The target is 2-keto-3-deoxy-L-rhamnonate aldolase RhmA, from Bacillota.

Target sequence: MYDLSFSETSSVPAMKNELKEKSLSGSKTLGTFLEMGGAGTVECLSRGGFDYLIIDTEHGPFSVETAADCIRVAEYGGITPLVRICEITRSSVLRMLDVGAKGLVVPNIHTVDQVKELVRLAKFAPLGQRGFCPTRVSCWGEDSWAADANSYTKRCNYETLILPQCETAQAYENIDEILAVEGVDGIFVGPCDLSIALGVPFEFDSPKLKDAILHILDACKRANKLSFIFAGSPEAAREWFSLGFDSVTYSLDASIFVKACRKAVSECKNL

Starting minibinder sequence: GSEEDEERENQPPTEEDIEEYVEELKEDYGMSEEDAELMVDHTAKNSKNFKKFKSNLEQILDYFLLTGDREEFFDLLRQ

All structures and binding effects described here are computed predictions, not experimental measurements.

## Mutant 1: L66M

Introducing L66M into the starting binder is predicted to improve its grip on the target. On binder helix 4, methionine rests against target L252 just as leucine does, while binder Q59 picks up a contact with target S233. The more flexible side chain may simply fit this hydrophobic spot better. This mutant becomes the current lead.

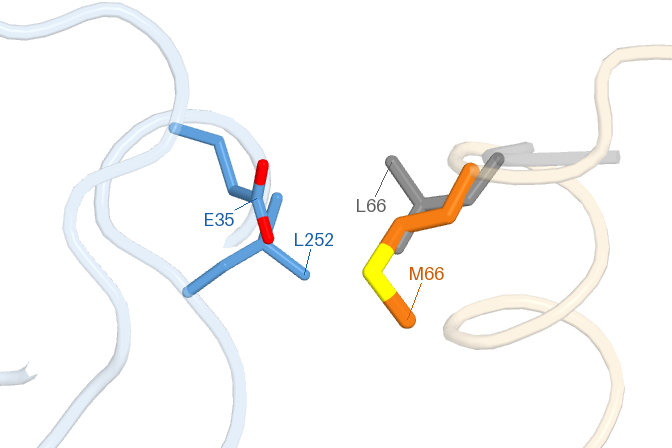
L66M beside target E35 and L252, with the old side chain in gray, the new one in orange and target residues in blue. Each close-up shows one of several predicted models, with close polar atoms joined by dashes; some don't hold up in repeat predictions, and the text doesn't count them.

## Mutant 2: K51R+K52R+D62T+L65T

With K51R+K52R+D62T+L65T, predicted affinity rises above that of the current lead. All four sit on helix 4. R51 leans on target E235, which the lysine only grazes, and R52 adds a salt bridge to E235 while keeping those to target D205 and E239. T62 trades the aspartate's hydrogen bonds to target S251 and S255 for one to the backbone of target G232, and packs against target F230. Position 65 stays peripheral.

Arginine's reach plausibly suits the acidic patch, and threonine's methyl group the aromatic ring, but neither effect is isolated. All four substitutions carry forward.

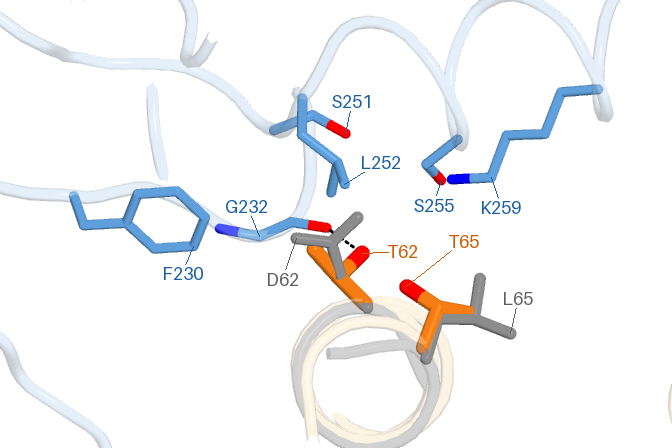
D62T and L65T with target F230, G232, S251, L252 and S255.

## Mutant 3: H42F+F50L

H42F+F50L looks neutral for binding in the prediction. On helix 3, F42 keeps the histidine's contact with target F202 but cannot hydrogen-bond to the backbone of target P201. Position 50 makes no lasting contact with either side chain. Binder K48 also loses its backbone hydrogen bond to target D205, without evident net cost. The current lead stays.

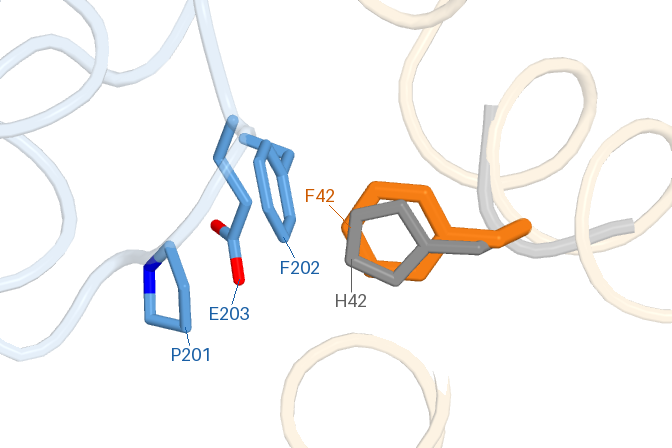
H42F beside target P201, F202 and E203.

## Mutant 4: N49T

The N49T mutant is expected to bind about as well as the current lead. Neither side chain at this loop position steadily engages the target. Binder K48 and R52 lose some contact with target D205, apparently to little effect. The substitution is not kept.

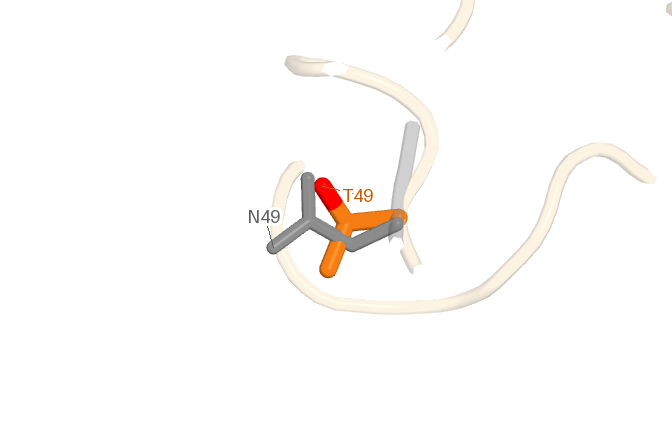
N49T, with no target residue close enough to draw.

## Mutant 5: G1S+R51E+T62D+F73M

After G1S+R51E+T62D+F73M, modelled binding is essentially unchanged. Position 1 is outside the interface. E51 lets go of target E235, as like charges would, and M73 takes over the phenylalanine's contact with target F202. D62 recovers the hydrogen bonds to target S251 and S255 while leaving target F230. Position 62 may therefore have two workable arrangements, although gains and losses could be cancelling. None of these is retained.

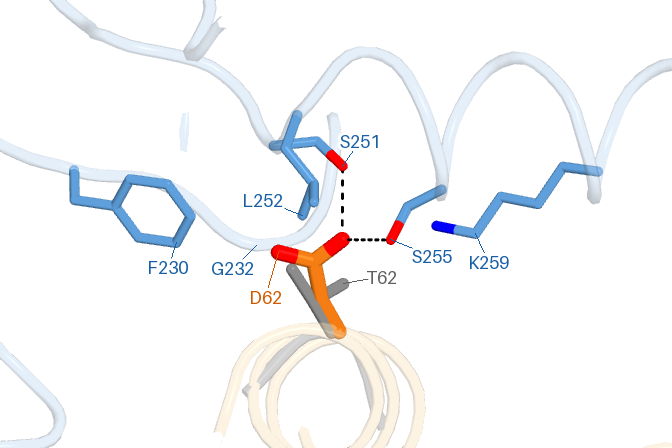
T62D with target F230, G232, S251 and S255.

## Mutant 6: T62S+Y63I+F73V+Q79L

If the current lead receives T62S+Y63I+F73V+Q79L, it is predicted to bind far less strongly. S62 loses the threonine's hold on target F230 and G232 and merely brushes S255. I63 still meets target C192, V73 still meets target F202, and position 79 remains marginal. Binder Q59 slips off target S233 and A236. Shrinking several interface side chains together probably leaves the surface underpacked, though no single one can be blamed. The set is dropped.

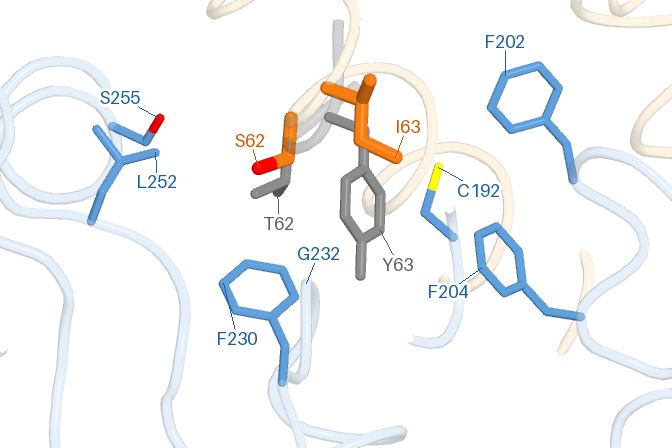
T62S and Y63I with target C192, F202, F230, G232 and S255.

## Mutant 7: N56K+Q59F

Putting N56K+Q59F into the current lead greatly loosens its predicted grip. In the middle of helix 4, K56 replaces a hydrogen bond to target D205 with a salt bridge. F59 keeps most of the glutamine's partners and also reaches target P191, C192, F230 and A231. Elsewhere, binder H42, N46 and K48 lose contacts with target F202, E203 and D205, respectively. The larger side chains may shift how the binder sits, outweighing their local gains. Neither is kept.

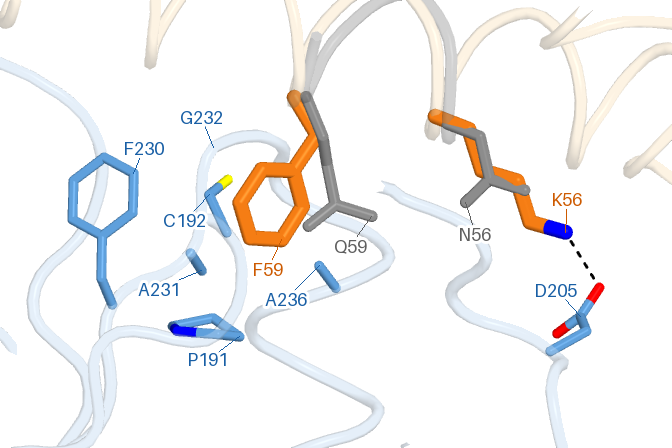
N56K and Q59F with target P191, C192, D205, F230 and A236.

## Mutant 8: E58F

The E58F mutant's computed affinity sinks below that of the current lead. On helix 4, the glutamate touches target S233 and forms a salt bridge with target K259. Phenylalanine lies against both, and against target P234, but offers the lysine no countercharge. The added packing apparently fails to repay that loss, so E58 stays.

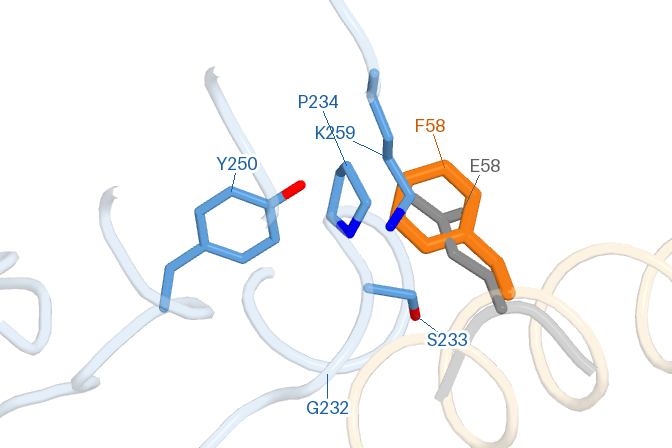
E58F beside target S233, P234 and K259.

## Mutant 9: E9L

E9L seems to make no real difference to predicted binding. This helix 1 position has no stable target contact as either residue. The hydrogen bond from the binder's K48 backbone to target D205 again disappears without clear penalty. The current lead is unchanged.

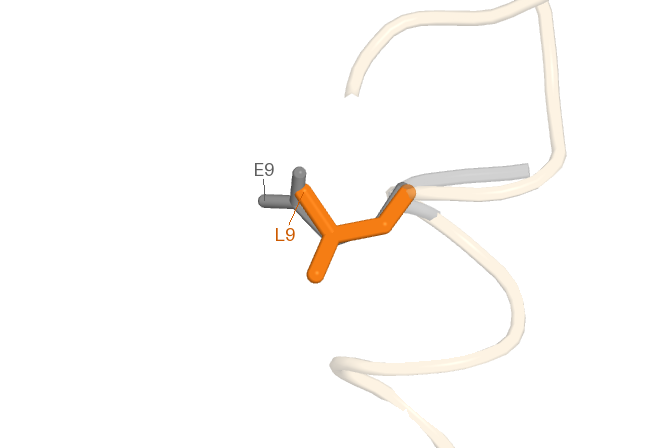
E9L, with no target residue within drawing range.

## Mutant 10: H42F

The H42F mutant and the current lead are predicted to bind about equally. As in mutant 3, the ring stays against target F202 and the hydrogen bond to the target's P201 backbone goes. That bond appears dispensable, though a new one between binder T65 and target S255 could compensate here. H42 remains.

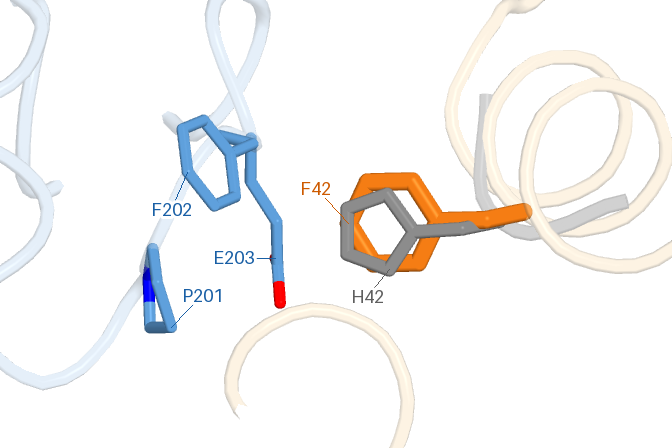
H42F with target P201, F202 and E203.

## Mutant 11: K45R+F73L

After K45R+F73L, modelled binding improves. Position 45, on helix 3, has no steady target contact before or after, and L73, on helix 5, meets target F202 as the phenylalanine does. The contact changes lie elsewhere: binder M66 now reaches target F33 and F230, while binder Q59 leaves target S233 and binder I60 leaves target F204. The smaller leucine may let the helices settle differently, but it is not tested apart from K45R. This mutant becomes the current lead.

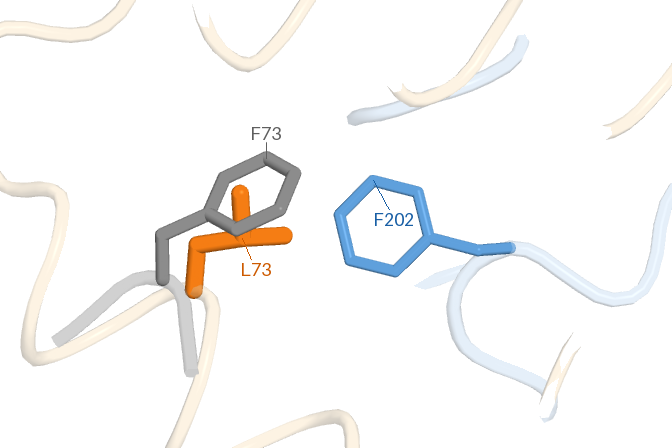
F73L beside target F202.

## Mutant 12: F64Y

Given F64Y, the binder is expected to hold the target about as strongly as the current lead does. Although it lies on helix 4, position 64 makes no persistent target contact, and the added hydroxyl finds none either. It is not carried forward.

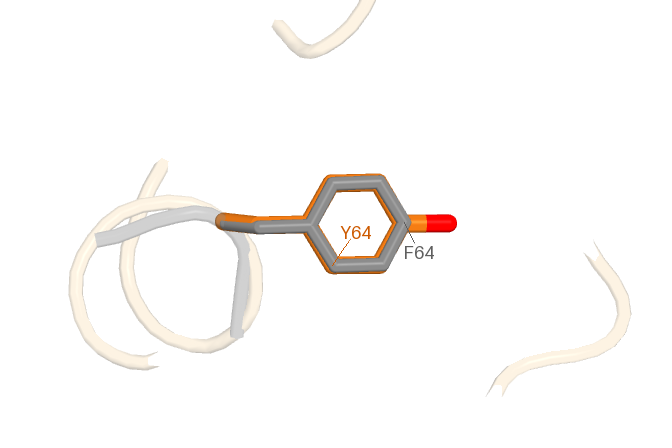
F64Y, with no target residue near enough to show.

## Mutant 13: K48N+S55L+M66Y+L76F

Grafting K48N+S55L+M66Y+L76F onto the current lead sharply weakens its predicted grip. N48 preserves the backbone hydrogen bond to target D205, and F76 adds target P201 to its contacts with I196 and F202. However, L55 gives up the serine's hydrogen bond to target S233 while gaining contact with A236, and Y66 loses target F33 and F230, keeping only L252. The lost bond and a rigid ring in place of flexible methionine are plausible causes, but cannot be separated. The set is discarded.

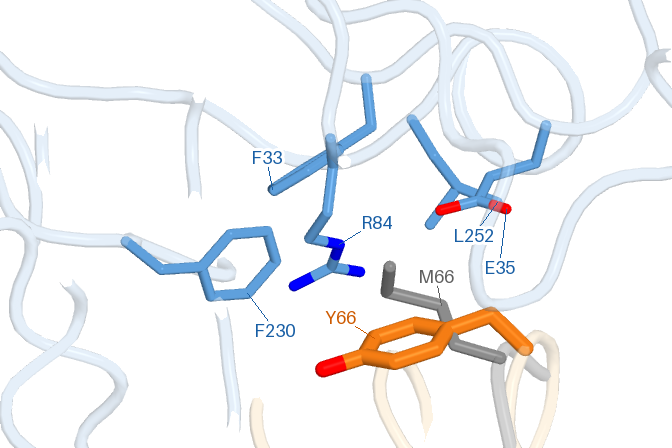
M66Y with target F33, E35, R84, F230 and L252.

## Mutant 14: D5E+D41N

With D5E+D41N, predicted affinity stays roughly level with the current lead. These conservative substitutions, on helices 1 and 3, fall where neither old nor new residues consistently touch the target. Neither is adopted.

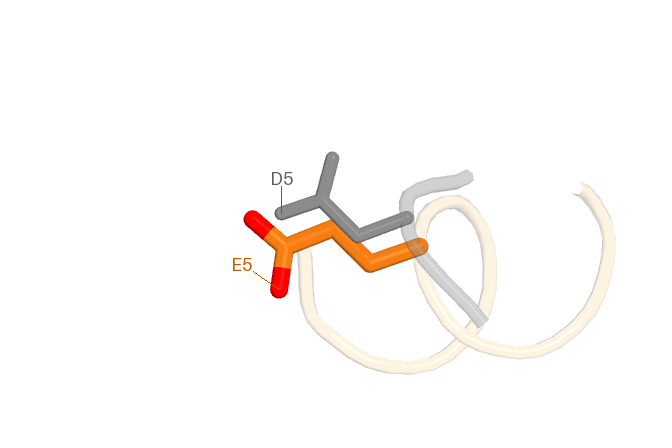
D5E, with no target residue close enough to appear.

## Mutant 15: L73W

L73W appears to hurt binding in the prediction. Tryptophan, like leucine, lies against target F202, and binder I60 even regains target F204, so the contacts do not explain the decline. The indole may be too bulky to sit comfortably here. L73 stays.

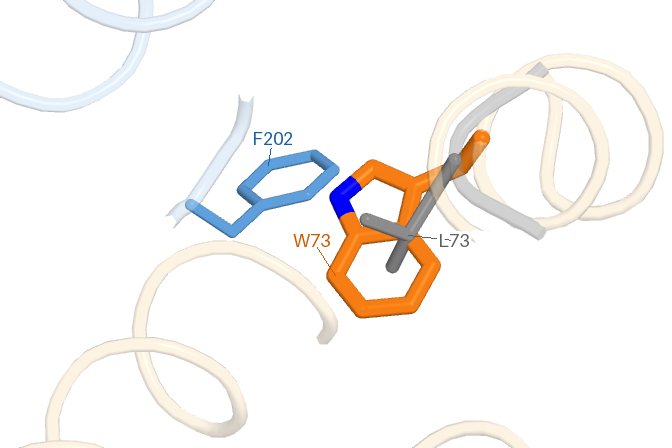
L73W beside target F202.

## The resulting design

The best design is mutant 11, which carries K45R+K51R+K52R+D62T+L65T+L66M+F73L and is predicted to bind far better than the starting binder.

Final sequence: GSEEDEERENQPPTEEDIEEYVEELKEDYGMSEEDAELMVDHTARNSKNFRRFKSNLEQILTYFTMTGDREELFDLLRQ

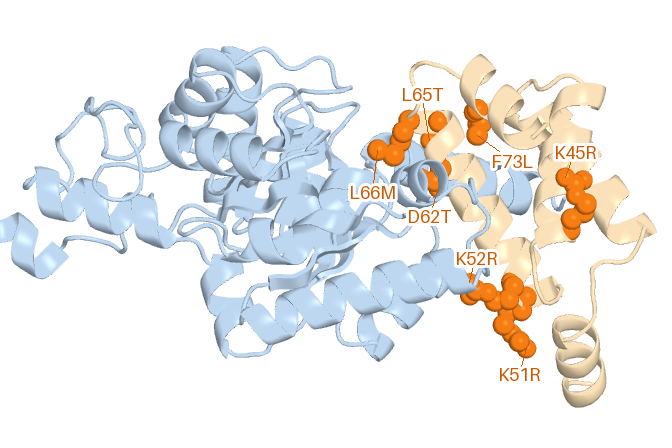
The final complex, with the target in pale blue, the binder in pale orange and side chains that differ from the start as orange spheres.

The predictions favor an interface carried by binder helix 4, with charges matched to the target: R51 and R52 at the acidic patch of target D205, E235 and E239, and E58 opposite target K259. Between them, they favor modest polar side chains, with S55 hydrogen-bonding to target S233 and N56 to target D205. Further along, Q59 lies against target F204, G232 and A236, and T62 meets target F230 and G232, although aspartate may also serve there.

At the hydrophobic patches, they favor flexible M66 against target F33, F230 and L252, and binder I60, Y63, L73, L76 and L77 around target F202. Binder D28 and Y29 engage target R262, but their importance is untested.

The predictions argue against replacing E58 with phenylalanine or putting tryptophan at 73. On the weaker evidence of combined substitutions, they also discourage bulkier residues at 55, 56, 59 and 66, and shrinking 62, 63 and 73 together. Substitutions confined to positions outside the interface change little, and extra contacts alone do not guarantee better predicted binding.